# Designing a minibinder for a TfoX C-terminal domain-containing protein

The target is a TfoX C-terminal domain-containing protein from Alphaproteobacteria.

Target sequence: MKMTRKISQMRNLGPAMERMLAEIDIRNEDDLREKGAIDAWHQLRFVFGKRISLVALYAMHASLEDRLWQDVSKQEKARLKRAATESKTSRNNAKAAPATQHGQD

Starting binder: MSREKFERIKEKYKRQLRNKYRSLKKKGKSKDEIREALTEIYEFAWAQDGNERLKEELKEYAEELLNQ

Predicted structure:
Amino acid sequence: MKMTRKISQMRNLGPAMERMLAEIDIRNEDDLREKGAIDAWHQLRFVFGKRISLVALYAMHASLEDRLWQDVSKQEKARLKRAATESKTSRNNAKAAPATQHGQD
Amino acid sequence: MSREKFERIKEKYKRQLRNKYRSLKKKGKSKDEIREALTEIYEFAWAQDGNERLKEELKEYAEELLNQ
Repeated sequence: MKMTRKISQMRNLGPAMERMLAEIDIRNEDDLREKGAIDAWHQLRFVFGKRISLVALYAMHASLEDRLWQDVSKQEKARLKRAATESKTSRNNAKAAPATQHGQD
Repeated sequence: MSREKFERIKEKYKRQLRNKYRSLKKKGKSKDEIREALTEIYEFAWAQDGNERLKEELKEYAEELLNQ
């Protein structure tokens, strides 16, 4: 079954996030999944500045896993925050860290 | 947004703020950790609706909880 949804139909994401993501050419779940939560967050920060908090990052991350953002563990939040904020000027290297997911076999 | 809908949504988030405050305080979290968690809630409310006045009123309520 296909899970292609509009941004505002995804968990944790509402009309405001949908409007902002459209500005960076992310219109649906497939677009967001292809970009990834960290890269999307960086682009939102670039376009909209300080209005975009880390909550948006956590919300998008959890949305792609079909989980409530409040269920994101403390460890995962810390990992996301570090990846997003430490790589602010070198934004590409954190996106390809597949080992940070539950990527142990 | 109507005044009634605004108040209903605000009460929903105020309950979330109170519950989070009490839960983290019971766990012995620092004031800074609690403030961060409460900030996440009203920032999430803004991300859902884009309503600046709602966010501002929720922020004021969160600070009241922290300063009690």

All structures here are computed, and every verdict rests on predicted interface quality rather than measured binding.

## Variant 1

How does the binder fare with histidine in place of Glu40 and leucine in place of Gly50?

Prediction: It underperforms badly in silico. Originally, Glu40 on binder helix 2 lies against target Val55 and Trp69 and forms a salt bridge with target Lys77, while the binder's loop residue Gly50 grazes target Ala16. The variant cannot be placed reliably, and neither change can be blamed alone. The starting binder remains the working design.

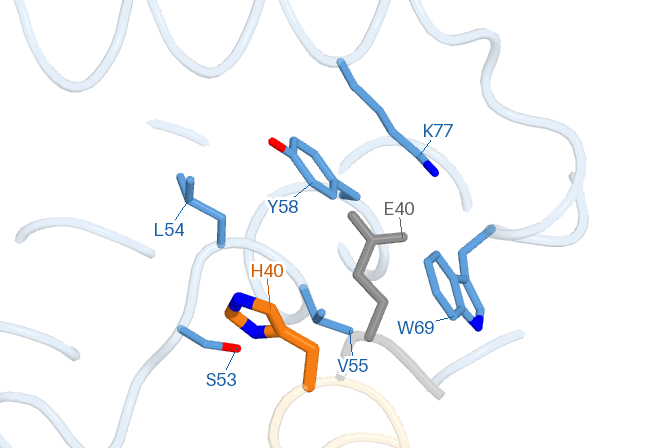
Histidine (orange) in place of binder Glu40 (gray), with target residues including Val55, Trp69 and Lys77 in blue. Dashes in these pictures mark polar contacts in a single prediction; some don't hold up in repeat predictions, and the text doesn't count them.

## Variant 2

What follows from glutamate in place of binder Ser23, aspartate in place of Glu52 and lysine in place of Arg53?

Prediction: Predicted affinity is higher. Asp52 on helix 3 forms a salt bridge with target Arg51, whereas Glu52 had no consistent partner. Binder Gln48 also gains a hydrogen bond to the backbone of target Asn12. Positions 23 and 53 make no lasting target contact before or after. The new charge pair is a plausible cause, though it is not tested alone. All three changes are carried forward.

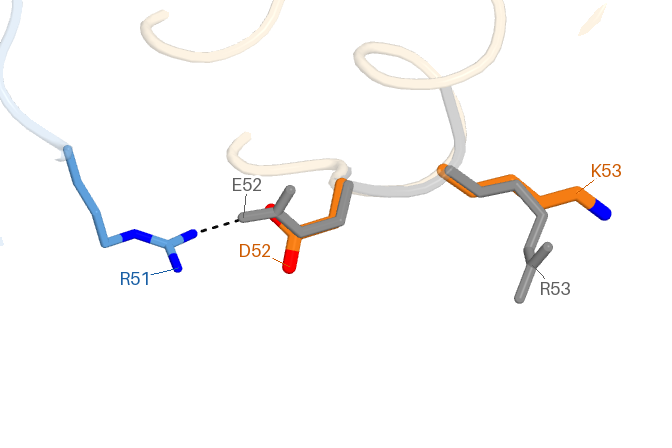
Aspartate in place of binder Glu52 and lysine in place of Arg53, with target Arg51.

## Variant 3

What does isoleucine in place of binder Gly50 do?

Prediction: This change is expected to hurt greatly. Glycine only brushes target Ala16, yet with isoleucine the binding arrangement becomes uncertain. The loop may need glycine's small size or its freedom to adopt unusual backbone angles. Gly50 stays.

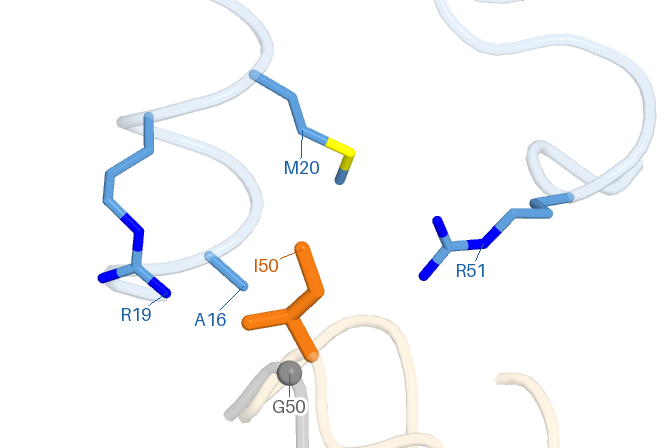
Isoleucine in place of binder Gly50, with target Ala16, Arg19, Met20 and Arg51.

## Variant 4

How does tyrosine in place of binder Glu40 compare with the working design?

Prediction: It is far inferior by the score. No dependable model of the complex emerges, so tyrosine's contacts are unknown. A neutral ring cannot reproduce glutamate's salt bridge with target Lys77, and it may fit poorly beside target Val55 and Trp69. Glu40 is retained.

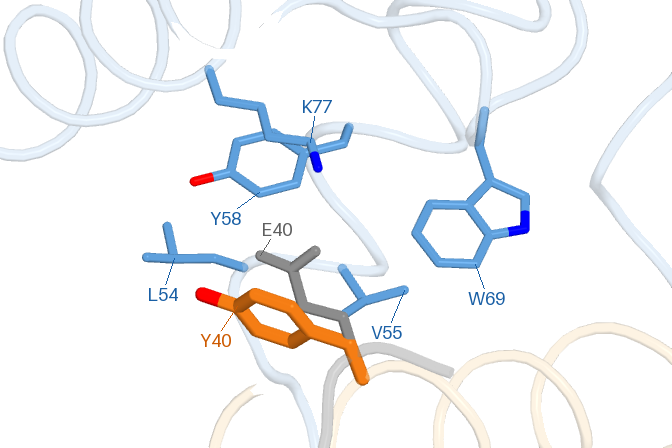
Tyrosine in place of binder Glu40, with target Val55, Tyr58, Trp69 and Lys77.

## Variant 5

What is the effect of methionine in place of Phe44, on binder helix 2?

Prediction: The change is expected to reduce affinity. Phenylalanine rests against target Asn12, Val55 and Trp69. Methionine keeps the latter two and reaches target Ala59, but loses Asn12. A broad, rigid ring probably covers this largely nonpolar patch better than a flexible chain. Phe44 stays.

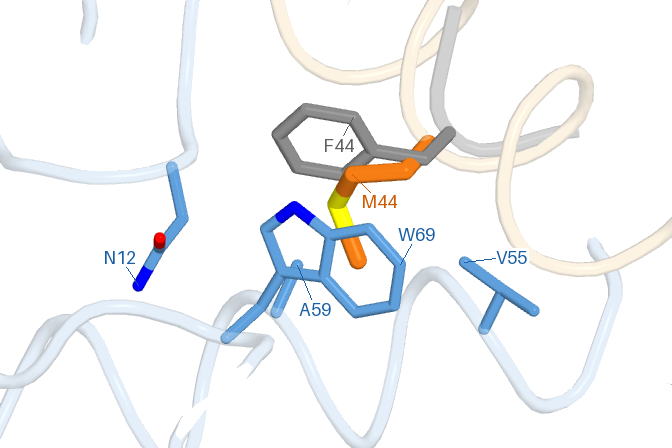
Methionine in place of binder Phe44, with target Asn12, Val55, Ala59 and Trp69.

## Variant 6

On the same helix, what happens with leucine in place of Trp46?

Prediction: The variant underperforms in silico. Tryptophan lies against target Met20 and Arg51, whereas leucine only skims Arg51. Binder Gln48 also loses its hydrogen bond to target Asn12. Leucine seems too small to span this surface, and the change is dropped.

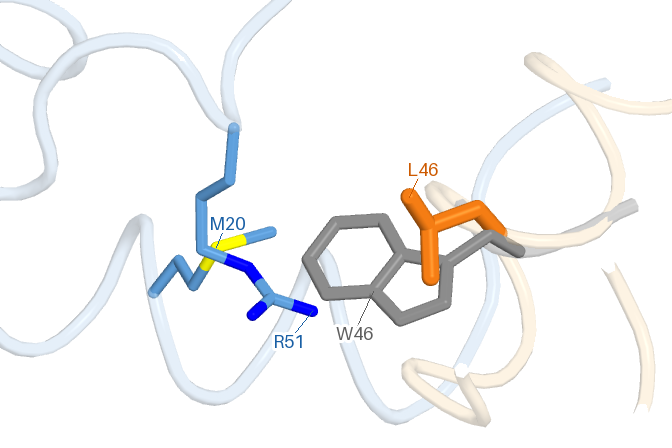
Leucine in place of binder Trp46, with target Met20 and Arg51.

## Variant 7

How does tyrosine in place of Gln16, on binder helix 1, perform?

Prediction: Predicted affinity is lower. Either residue makes only glancing contact with target Gln70, so the contacts do not explain the difference. The working design keeps Gln16.

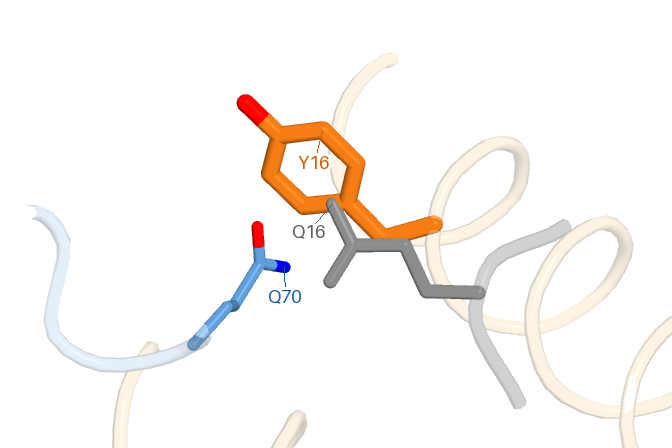
Tyrosine in place of binder Gln16, with target Gln70.

## Variant 8

What comes of alanine in place of Lys29, in the loop between binder helices 1 and 2?

Prediction: It outperforms the working design in silico by a wide margin. Neither residue holds a persistent contact with the target, leaving the gain unexplained. Removing a positive charge might ease repulsion from target lysines such as Lys74, but that is conjecture. Ala29 is carried forward.

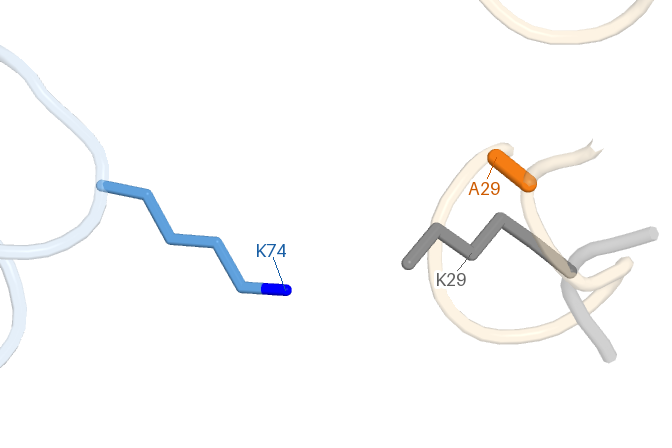
Alanine in place of binder Lys29, with target Lys74.

## Variant 9

With Ala29 now in the binder, how does isoleucine in place of Gly50 fare?

Prediction: Predicted affinity is much lower. Isoleucine settles against target Ala16 and Met20, making more contact than glycine did. However, binder Glu43 loses contact with target Ser53, binder Trp46 leaves target Met20, and binder Ala47 loses its backbone hydrogen bond with target Met17. The added bulk apparently displaces helix 2, and glycine is kept.

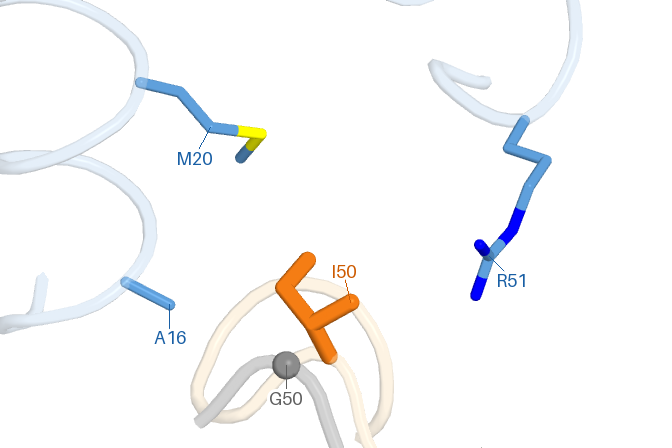
Isoleucine in place of binder Gly50, with target Ala16, Met20 and Arg51.

## Variant 10

What does phenylalanine in place of binder Trp46 do?

Prediction: It is expected to reduce affinity sharply. The smaller ring still meets target Arg51 but no longer reaches target Met20. Leucine also lost Met20, which suggests that the site needs tryptophan's reach and that aromatic character alone is insufficient. Trp46 remains.

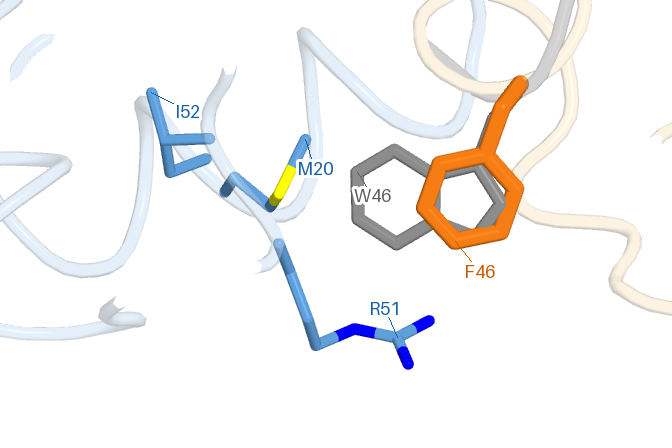
Phenylalanine in place of binder Trp46, with target Met20, Arg51 and Ile52.

## Variant 11

How does the binder respond to methionine in place of Gly50?

Prediction: The variant is inferior by the score. Methionine turns glycine's faint contact with target Ala16 into fuller contact with Ala16 and Met20. Meanwhile, the backbone hydrogen bonds from binder Ala47 to target Met17 and from binder Gln48 to target Ala16 disappear. An unbranched chain may be easier to accommodate than isoleucine, yet it still seems to hold the backbones apart. The change is discarded.

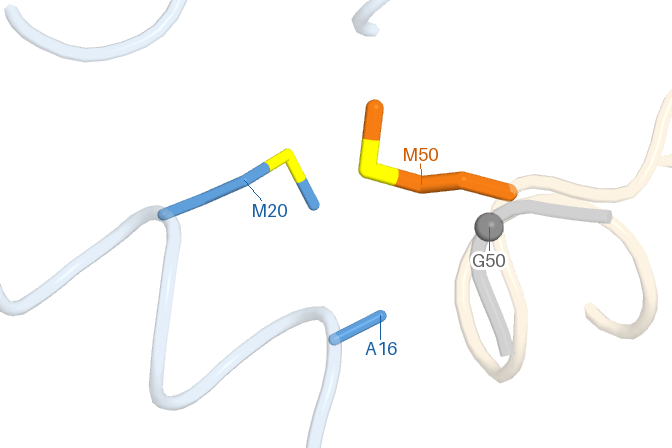
Methionine in place of binder Gly50, with target Ala16 and Met20.

## Variant 12

What results from leucine in place of Ala47, on binder helix 2?

Prediction: This change is expected to enhance affinity. Leucine preserves alanine's backbone hydrogen bond with target Met17 and adds side-chain contact with target Met17, Val55 and Ala56. It likely fills nonpolar space that a methyl group leaves open. Leu47 joins the working design.

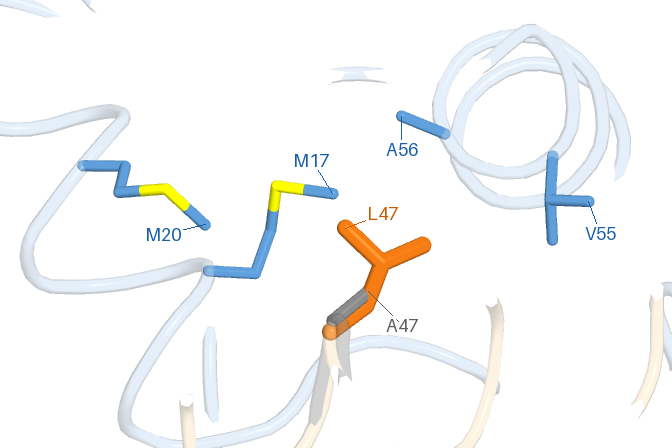
Leucine in place of binder Ala47, with target Met17, Met20, Val55 and Ala56.

## Variant 13

What results from leucine in place of binder Phe44?

Prediction: The variant underperforms severely in silico. Of phenylalanine's target partners, Asn12, Val55 and Trp69, leucine retains only Trp69. Binder Leu47 and Gln48 also lose their backbone hydrogen bonds to target Met17 and Ala16, respectively. Together with the methionine result, this suggests that the ring's shape matters beyond its hydrophobicity. Phe44 is kept.

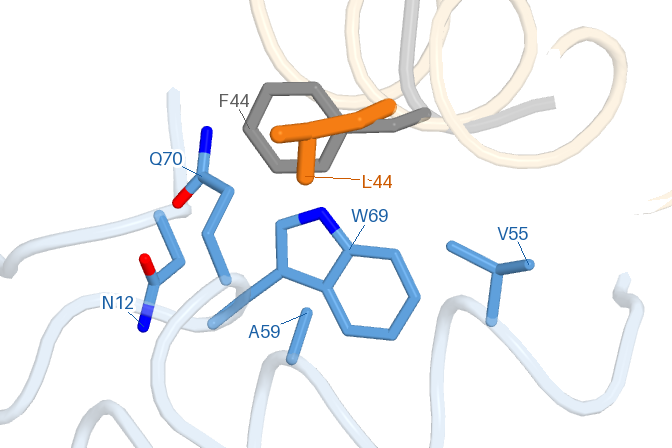
Leucine in place of binder Phe44, with target Asn12, Val55, Ala59 and Trp69.

## Variant 14

How does the binder fare with histidine in place of Glu43 and alanine in place of Lys55?

Prediction: The pair is superior by the score. On helix 2, Glu43 lay against target Val55. Histidine keeps that contact and also rests against target Ser53, forming a hydrogen bond with it. Binder position 55, on helix 3, has no regular target partner with either residue. Histidine's polar ring offers the likelier explanation, but the changes are not tested separately. Both are adopted.

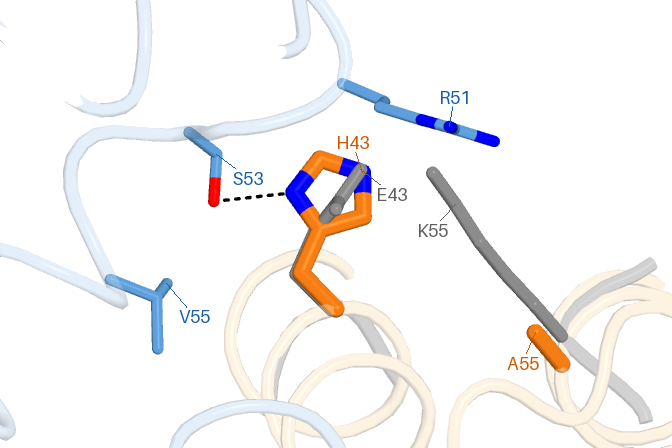
Histidine in place of binder Glu43 and alanine in place of binder Lys55, with target Arg51, Ser53 and Val55.

## Variant 15

What is the effect of isoleucine in place of binder Leu47?

Prediction: It is expected to hurt. Isoleucine maintains the backbone hydrogen bond with target Met17 and the contacts with Met17 and Ala56, but misses target Val55. Branching closer to the backbone probably suits this space less well. Leu47 stays.

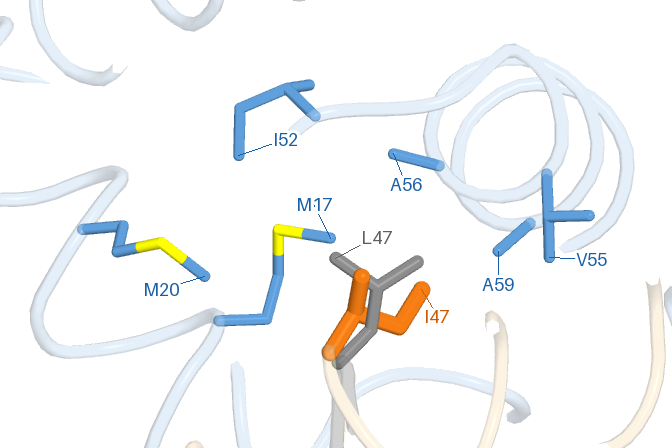
Isoleucine in place of binder Leu47, with target residues including Met17, Val55 and Ala56.

## Variant 16

What happens with arginine in place of binder Glu40, threonine in place of His43 and histidine in place of Gln48?

Prediction: Predicted affinity is far lower. The binder has no trustworthy placement, so new contacts cannot be assigned. The replaced residues supplied the salt bridge to target Lys77, the hydrogen bond to target Ser53, and hydrogen bonds to the target backbone at Asn12, Gly14 and Ala16. Arginine might repel Lys77, but no single change can be held responsible. None is kept.

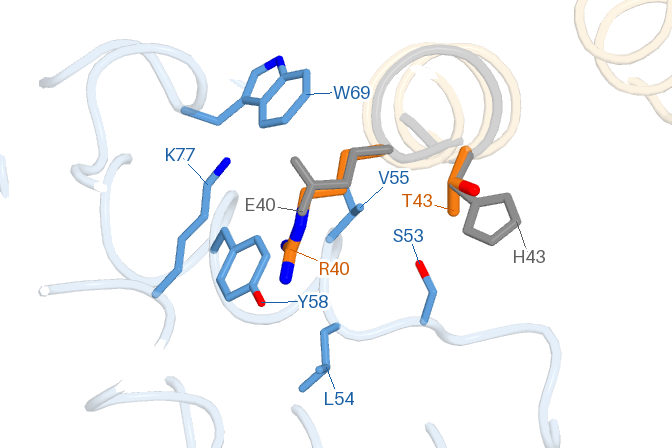
Arginine in place of binder Glu40 and threonine in place of His43, laid onto the earlier design's pose, with target residues including Ser53, Val55, Trp69 and Lys77.

## The resulting design

Variant 14 is the best overall and is far superior to the starting binder by the score. Its new residues are Glu23, Ala29, His43, Leu47, Asp52, Lys53 and Ala55, and its interface is predicted with confidence.

Final binder: MSREKFERIKEKYKRQLRNKYRELKKKGASKDEIREALTEIYHFAWLQDGNDKLAEELKEYAEELLNQ

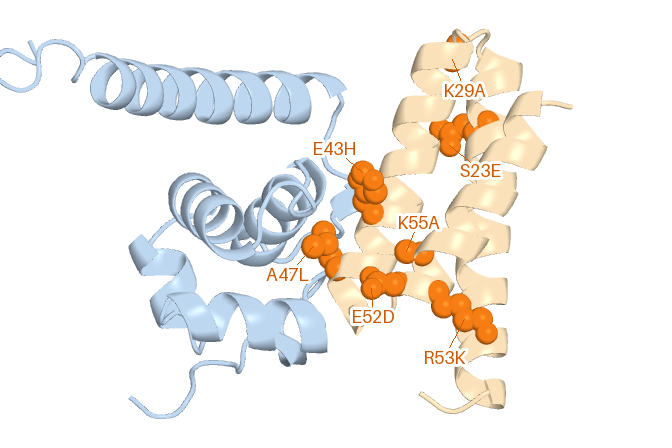
The final complex, with the target pale blue, the binder pale orange and side chains that differ from the start as orange spheres.

## What this target wants from a binder

The predictions favor an interface carried by binder helix 2, with closely fitted nonpolar side chains at its center. Phe44 supplies a ring against target Asn12, Val55 and Trp69, Trp46 spans target Met20 and Arg51, and Leu47 fits among target Met17, Val55 and Ala56. Binder Ile41, never varied, also meets target Trp69.

Around this center, the models favor matched polar groups: acidic Glu40 for target Lys77, His43 for target Ser53, and Gln48 for the target backbone at Asn12, Gly14 and Ala16. Support for His43, Gln48 and Asp52 comes only from combined changes, and the Asp52 salt bridge is not among the final contacts. In the final model, binder Gln16 also forms a hydrogen bond with target Gln70, and binder Glu33 a salt bridge with target Lys74. In the binder's loops, the predictions prefer glycine at 50 and, for unclear reasons, alanine over lysine at 29.

They argue against removing the acid at binder position 40, replacing the ring at 44 with an aliphatic chain, shrinking Trp46, or using isoleucine at 47 or tyrosine at 16. Bulk at position 50 is also disfavored, apparently because the contact it adds does not repay the backbone hydrogen bonding lost nearby.